# A helical minibinder against a carboxypeptidase regulatory-like domain

The target was a carboxypeptidase regulatory-like domain-containing protein from Planctomycetaceae, and the starting design was a three-helix minibinder of 68 residues.

Target: MNSCVWGVLLSVCSMLFMGCGGDGINRVDVEGKVTLDGAPLNEGASVTFIPIGSGPAAGAVIEGDQYSILGDRAPGPGEYRVEIRSPRPTGKQVLGTDGVTMEPSFEEAVPEKYNTNSELKANLSSGEKNTIDFILTK

Starting design: DEDKEIERIIIIIIIILEKYKKYPRKTRIAKFYIRLVLKSGNIKEKKIYLEFAIQILRSIIKEDKKNQ

Co-folded model of the target and the binder:
Amino acid sequence: MNSCVWGVLLSVCSMLFMGCGGDGINRVDVEGKVTLDGAPLNEGASVTFIPIGSGPAAGAVIEGDQYSILGDRAPGPGEYRVEIRSPRPTGKQVLGTDGVTMEPSFEEAVPEKYNTNSELKANLSSGEKNTIDFILTK
Amino acid sequence: DEDKEIERIIIIIIIILEKYKKYPRKTRIAKFYIRLVLKSGNIKEKKIYLEFAIQILRSIIKEDKKNQ
């Protein structure tokens, strides 16, 4: 019973139904590579799978140039619109959430055709691990 | 309602991040996603961005344990 603190963060996420119990959802693991002009994205970049039909969105933070969405957080099979985000330091400072400390500001480093107005699509298949790569260009 | 729950989770995440100030870069990235939660008008997007902030926080905690 000495180490339930980190389970609290996971449980809170599940209670907001971000990784909620997949009652009736056939989930499939997804992994892949993401690059922009042949290079890895910035630290903390993310990929989001937004279903074209019904169902929950799924996503992951990209580690290096690789990502994975596994287990209870994995999406169902079907067609998805995919958003890529890559926070980039601007070199400018903004006032932080405490109202006193100056903090680095961040901007979106990928074109809008890969983020807010994404044209990226993926089709996920049941019964196997899906490997979906995103080789992006400016 | 779901917006109130998300707000509570944001407060919890910020409190925890204050305990890990020796990881400033990852803390800033987590806050980038928290700002996206606050700016979004779509509950599905809010939940995804919040999940990203949590994943970064878990990365901080994991790194801190290795440094013990």
């Amino acid at each position: 019973m000495n180490s339930c603190v980190w389970g609290v963060l996971l449980s809170v996420c599940s209670m907001l139904f971000m990784g909620c119990g997949g009652d009736g959802i056939n989930r499939v693991d997804v992994e892949g590579k993401v690059t922009l002009d042949g290079a890895p994205l910035n630290e903390g970049a993310s990929v989001t799978f937004i279903p074209i039909g019904s169902g929950p969105a799924a996503g992951a933070v990209i580690e290096g140039d690789q990502y994975s969405i596994l287990g209870d957080r994995a999406p169902g099979p079907g067609e998805y619109r995919v958003e890529i985000r890559s926070p980039r330091p601007t070199g400018k400072q903004v006032l932080g959430t405490d109202g006193v400390t100056m903090e680095p500001s961040f901007e979106e480093a990928v074109p809008e055709k890969y983020n807010t107005n994404s044209e990226l699509k993926a089709n996920l298949s049941s019964g196997e691990k899906n490997t979906i790569d995103f080789i992006l260009t400016k | 309602d779901e917006d109130k729950e998300i707000e509570r989770i944001i407060i919890i995440i910020i409190i925890i991040l204050e305990k890990y100030k020796k990881y400033p870069r990852k803390t800033r990235i987590a806050k980038f996603y928290i700002r996206l939660v606050l700016k979004s008008g779509n509950i599905k997007e809010k939940k995804i961005y919040l999940e990203f902030a949590i994943q970064i926080l878990r990365s901080i905690i994991k790194e801190d344990k290795k440094n013990q």

All structures and binding outcomes described here were computed rather than measured.

The binder laid helices 2 and 3 across the target's strands. On helix 2, Ile29 and Phe32 met target Phe106, Tyr33 hydrogen-bonded to target Gly44 and Ser46, and Arg28, Lys31 and Arg35 formed salt bridges with target Glu103. On helix 3, Ile48 and Phe52 covered the target's surface from Ala57 to Val61. Helix 1 touched the target's hydrophobic N-terminal segment through Ile9.

Each step introduced mutations into the template, meaning the best binder up to that point.

## 1. Lys46 to Glu

Predicted binding by the Lys46 to Glu variant surpassed that of the starting design. Neither side chain at this helix 3 position kept a contact with the target, although binder Ile29 newly reached target Pro87. The contacts offered no direct explanation, so the charge reversal may have acted through the binder's own structure. This variant became the template.

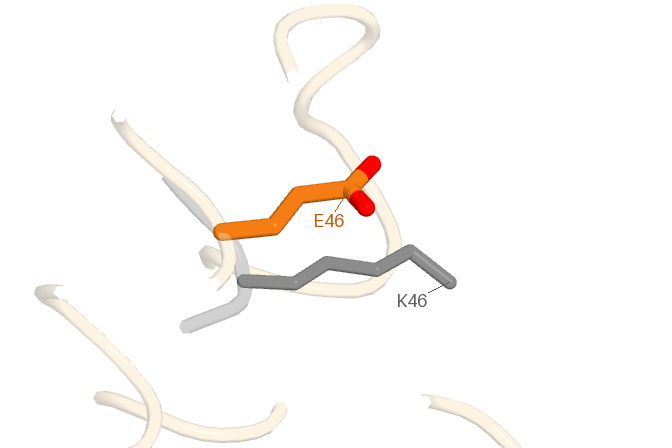
Lys46 to Glu, with the old side chain in gray and the new in orange; target residues, blue in the close-ups, are too distant to appear here. Throughout, dashed lines are the polar contacts of just the one model drawn; some don't hold up in repeat predictions, and the text doesn't count them.

## 2. Lys47 to Arg

Lys47 to Arg left the modelled complex about as stable as before. On helix 3, the lysine had made no lasting contact, whereas arginine hydrogen-bonded to the backbone of target Leu16. Such a bond may do little more than replace one to water. The mutation was not kept.

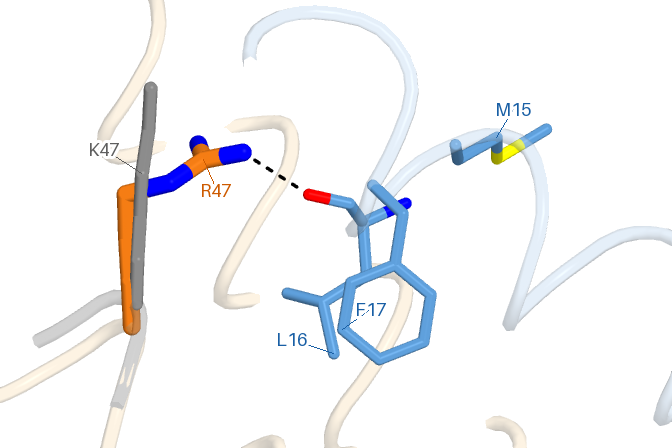
Lys47 to Arg beside target Met15, Leu16 and Phe17.

## 3. Glu5 to Arg and Ile48 to Leu

Incorporating Glu5 to Arg and Ile48 to Leu reduced predicted affinity. On helix 1, Arg5 rested against target Met15, which glutamate had only grazed. On helix 3, Leu48 met the same target residues as isoleucine: Thr48, Ala57 and Ala58. Leucine branches farther from the backbone and may have fitted less well, but either mutation could have been responsible. Both were dropped.

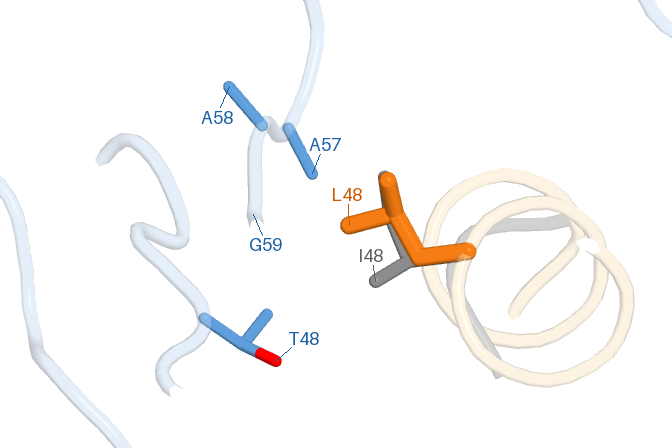
Ile48 to Leu against target Thr48, Ala57, Ala58 and Gly59.

## 4. Lys65 to Arg

Compared with the template, the computed outcome for Lys65 to Arg was a wash. Near the end of helix 3, both side chains only brushed target Trp6. The exchange preserved both the charge and this marginal contact, and the template stood.

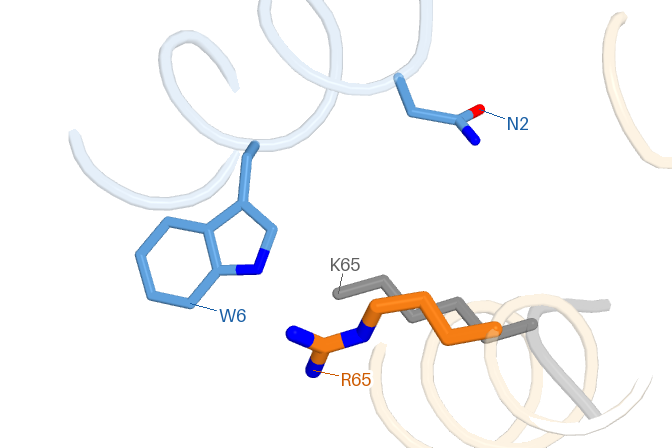
Lys65 to Arg near target Asn2 and Trp6.

## 5. Phe52 to Trp and Arg58 to Met

With Phe52 to Trp and Arg58 to Met, both on helix 3, predicted binding trailed the template's. Phe52 had covered target Ser46, Gly59, Ala60 and Val61; tryptophan kept only Gly59 and Ala60, and binder Gln55 also lost target Val61. Met58 traded target Leu9 for Trp6 and removed a positive charge near target Arg73. The larger ring may have sat poorly on a surface of small residues, though it was not tested alone. Neither mutation was kept.

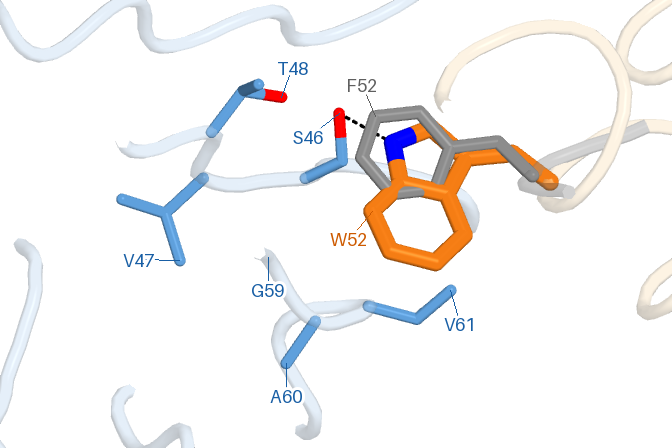
Phe52 to Trp over target Ser46, Gly59, Ala60 and Val61.

## 6. Glu5 to Tyr

Glu5 to Tyr left the predicted stability of the complex essentially unchanged. Where glutamate had skimmed target Met15, tyrosine lay against it and hydrogen-bonded to the backbone of target Met15 and Leu16. These extra contacts at the start of helix 1 apparently counted for little, and Glu5 stayed.

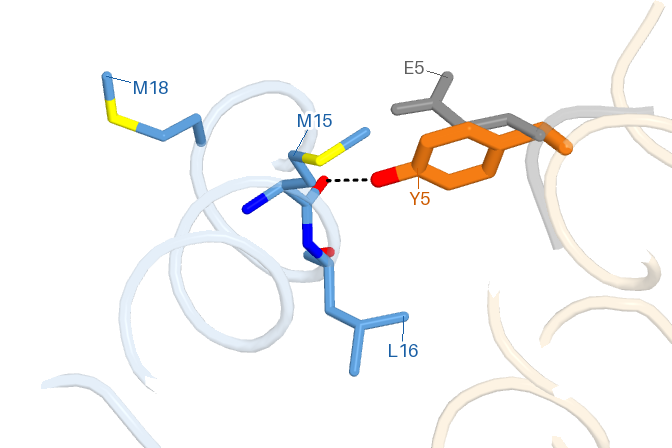
Glu5 to Tyr beside target Met15, Leu16 and Met18.

## 7. Leu50 to Phe and Lys65 to Leu

Introducing Leu50 to Phe and Lys65 to Leu lowered expected affinity. Both helix 3 positions turned glancing contacts into closer ones, Phe50 with target Leu16 and Leu65 with target Trp6. Added hydrophobic contact usually helps, so the contacts did not explain the loss. The pair was discarded.

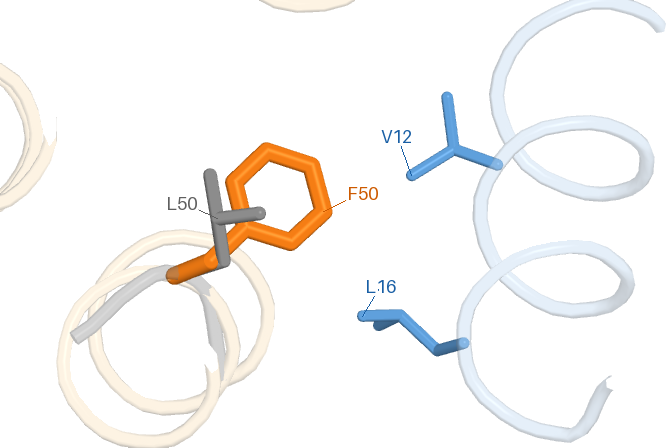
Leu50 to Phe near target Val12 and Leu16.

## 8. Lys44 to Glu

The predicted result of Lys44 to Glu was neither a gain nor a loss. Early in helix 3, the lysine had hydrogen-bonded to the backbone of target Gly55, while glutamate only grazed target Pro56 and Ala57. That bond therefore seemed dispensable, although the template retained lysine.

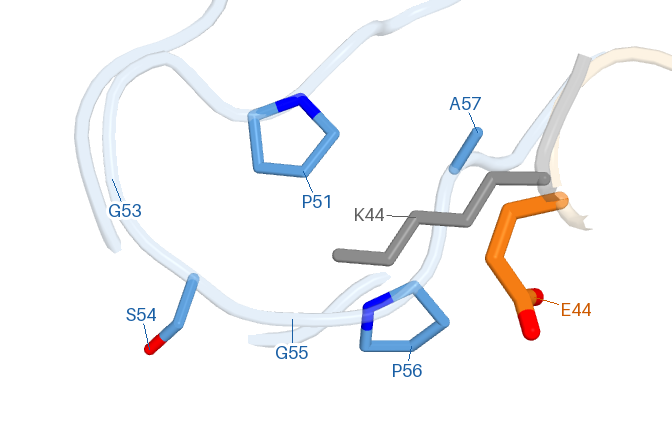
Lys44 to Glu beside target Gly55, Pro56 and Ala57.

## 9. Ile12 to Thr and Glu45 to Asp

The variant carrying Ile12 to Thr and Glu45 to Asp fell behind the template in predicted binding. On helix 3, Glu45 had touched target Ile50 and formed a salt bridge with target Arg81, despite the nearby charge of target Glu83. Aspartate, one methylene shorter, lost these contacts. On helix 1, Thr12 met target Val12 more closely than isoleucine had. The shortened reach at 45 was a plausible but unproven cause, and neither mutation was retained.

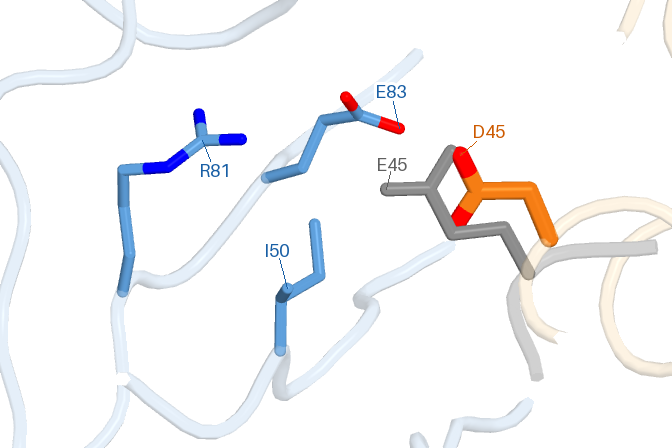
Glu45 to Asp facing target Ile50, Arg81 and Glu83.

## 10. Ile16 to Leu and Leu36 to Trp

Together, Ile16 to Leu and Leu36 to Trp destabilized the modelled complex. Position 16, on helix 1, shifted from target Val8 to Val5, while position 36, on helix 2, stayed against target Arg85. Tryptophan's bulk may have been awkward there, but the contacts showed no clear cause. The template stood.

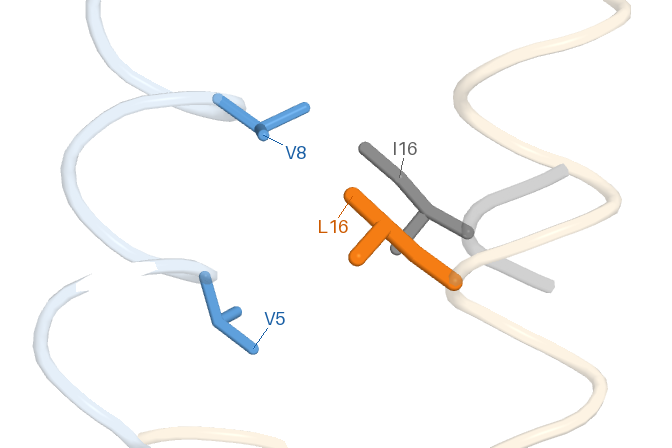
Binder Ile16 to Leu near target Val5 and Val8.

## 11. Lys44 to Arg and Ile54 to Met

Incorporating Lys44 to Arg and Ile54 to Met on helix 3 hardly altered predicted affinity. Arg44 kept the bond to the backbone of target Gly55 and added contact with target Pro51, Pro56 and Ala57. Met54 lost isoleucine's contact with target Val12 and Leu16. The effects may have cancelled, or both may have been small; neither mutation went forward.

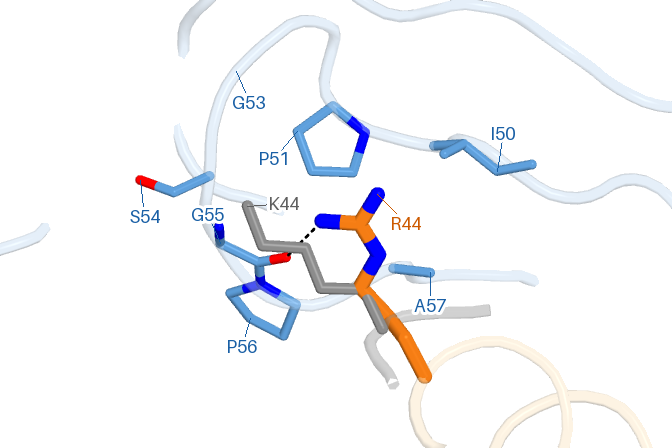
Lys44 to Arg along target Pro51, Gly55, Pro56 and Ala57.

## 12. Tyr33 to Leu

Against the template, the computed outcome for Tyr33 to Leu was a large loss. From helix 2, the tyrosine had rested on target Ser46 and hydrogen-bonded to its side chain and to the backbone of target Gly44 and Ser46. With leucine, the binder could no longer be placed reliably. Leucine has neither the ring nor the hydroxyl, which suggested that these helped fix the binder's position. Tyr33 stayed.

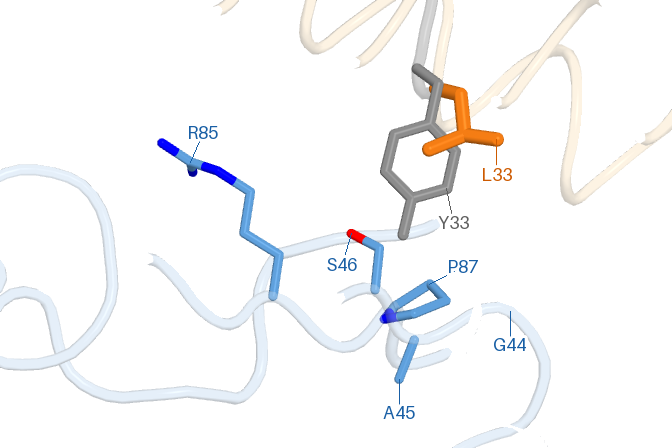
Tyr33 to Leu among target Gly44, Ala45, Ser46, Arg85 and Pro87.

## 13. Ile29 to Ala

Predicted binding by the Ile29 to Ala variant fell short of the template's. This helix 2 isoleucine had filled the space between target Glu43, Gly44, Pro87 and Phe106, whereas alanine only brushed the first pair. Losing hydrophobic contact with the proline and phenylalanine rings was the likely cost, and isoleucine was retained.

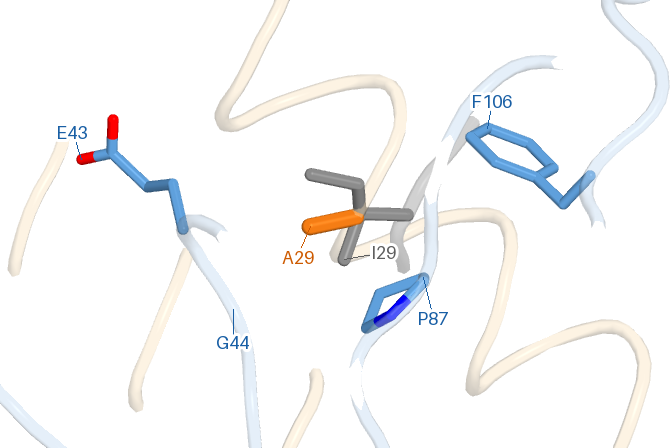
Ile29 to Ala between target Glu43, Gly44, Pro87 and Phe106.

## 14. Lys26 to Asp and Tyr49 to Trp

Lys26 to Asp with Tyr49 to Trp was predicted to destabilize the complex. On helix 2, Asp26 put a negative charge near target Glu43, which lysine had lightly touched. On helix 3, Trp49 leaned on target Arg85 but lacked tyrosine's hydrogen bond to target Glu83. Either the repulsion or the lost bond could have mattered, and both mutations were dropped.

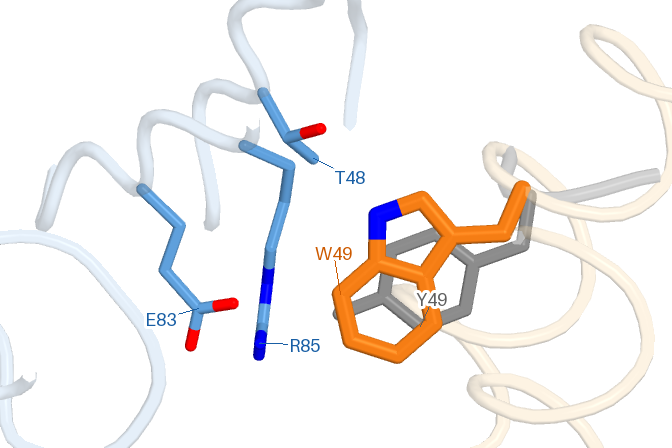
Tyr49 to Trp beside target Thr48, Glu83 and Arg85.

## 15. Ile12 to Phe and Lys47 to Ile

Introducing Ile12 to Phe and Lys47 to Ile made little difference to expected affinity. On helix 1, Phe12 gave up faint contacts with target Val8 and Val12, and position 47 on helix 3 engaged the target neither before nor after. Both sites seemed peripheral, and the template was unchanged.

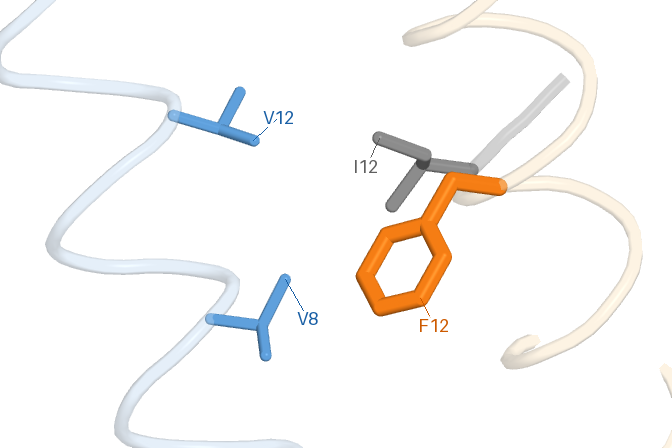
Ile12 to Phe near target Val8 and Val12.

## 16. Arg28 to Tyr and Tyr33 to Leu

For Arg28 to Tyr with Tyr33 to Leu, both on helix 2, the predicted outcome was a large loss. Arg28 had lain along target Glu103, Pro104 and Phe106, with a salt bridge to the glutamate and a hydrogen bond to the proline's backbone, while Tyr33 had held target Gly44 and Ser46. The variant found no dependable placement and was discarded. Since Tyr33 to Leu had done this alone, the step revealed little about position 28.

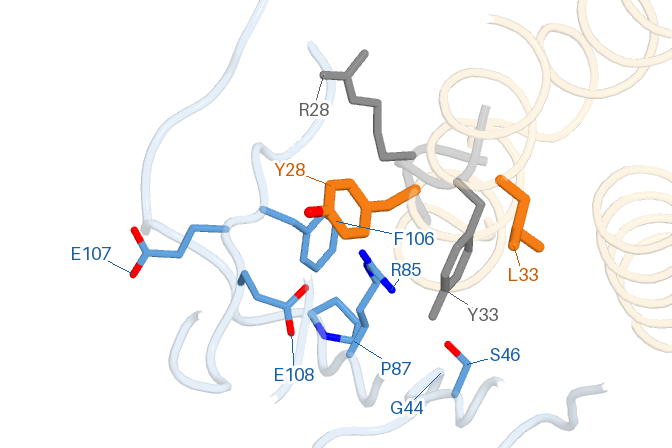
Arg28 to Tyr and Tyr33 to Leu, with target Gly44, Ser46, Pro87 and Phe106.

## 17. Lys21 to Asn and Lys65 to Val

With Lys21 to Asn and Lys65 to Val, computed binding resembled the template's. In the loop after helix 1, Asn21 lost a salt bridge to target Asp98, and on helix 3, Val65 lost a light touch on target Trp6. Binder Lys31 gained a hydrogen bond to target Thr97. The salt bridge appeared inessential, but neither mutation was adopted.

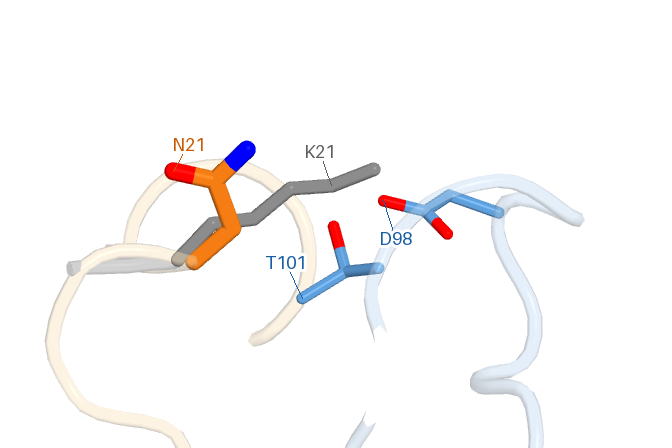
Lys21 to Asn near target Asp98 and Thr101.

## 18. Ile61 to Leu

Ile61 to Leu left the stability of the modelled complex much as it was. Late in helix 3, leucine kept isoleucine's contact with target Val5 and added target Trp6. Again, more contact with the target's N-terminal segment brought no evident benefit, and Ile61 stayed.

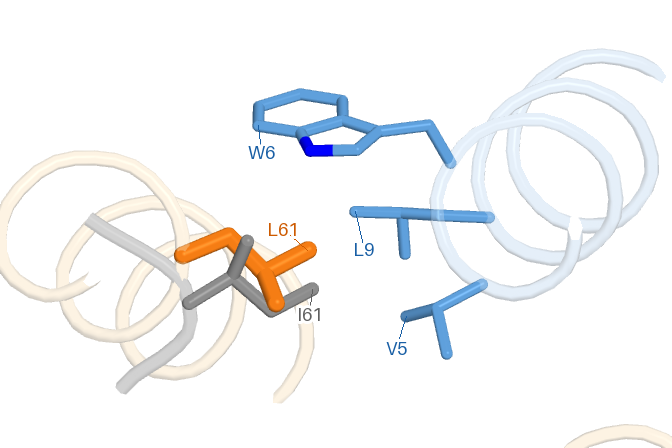
Ile61 to Leu beside target Val5, Trp6 and Leu9.

## 19. Arg28 to Gly and Ile48 to Val

Incorporating Arg28 to Gly and Ile48 to Val greatly boosted predicted affinity. On helix 2, Gly28 gave up arginine's interactions with target Glu103 and Pro104 and only grazed target Phe106. On helix 3, Val48 kept isoleucine's contacts with target Thr48, Ala57 and Ala58. These contacts did not account for the gain. Smaller side chains may have let the helices settle more comfortably onto the strands, but neither mutation was tested alone. Both entered the template.

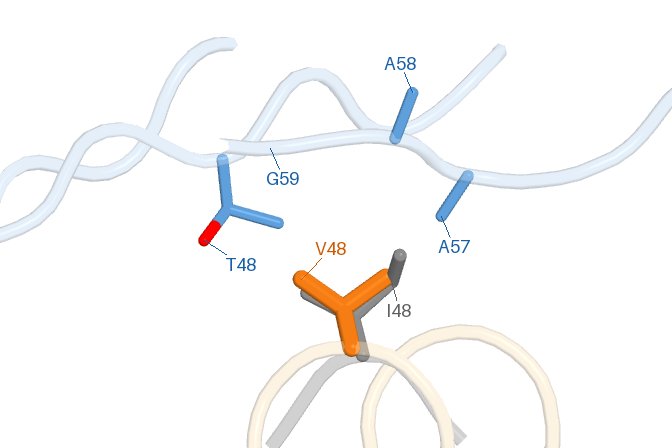
Ile48 to Val against target Thr48, Ala57, Ala58 and Gly59.

## The final design

The best design came from step 19. It carried Lys46 to Glu, Arg28 to Gly and Ile48 to Val, and was predicted to bind far better than the starting design, with a confidently modelled interface.

Final design: DEDKEIERIIIIIIIILEKYKKYPRKTGIAKFYIRLVLKSGNIKEEKVYLEFAIQILRSIIKEDKKNQ

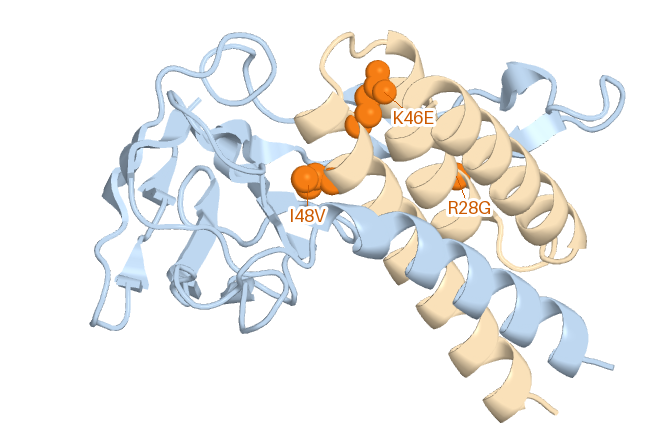
The final complex, with the target in pale blue, the binder in pale orange and the side chains that differ from the start as orange spheres.

## What this target wants from a binder

The predictions favored an interface carried by helices 2 and 3. The clearest requirement was Tyr33, with its ring and hydroxyl at target Gly44 and Ser46. Position 29 favored a substantial hydrophobic side chain, which joined binder Phe32 against target Pro87 and Phe106.

On helix 3, the evidence came mostly from paired mutations and was less certain. It favored phenylalanine at 52 over target Gly59 to Val61, a compact beta-branched residue at 48, a glutamate at 45 long enough to reach target Arg81, and a hydrogen-bonding tyrosine at 49. Glycine at 28 was favored together with valine at 48, and glutamate at 46 was favored despite making no lasting target contact.

The predictions argued against removing the Tyr33 hydrogen bonds or trimming Ile29 and, more tentatively, against tryptophan at 36, 49 or 52 and a negative charge beside target Glu43. Variants designed with or without larger side chains gained no predicted affinity from extra contact with the target's N-terminal segment, so the fit over the strands appeared to matter more.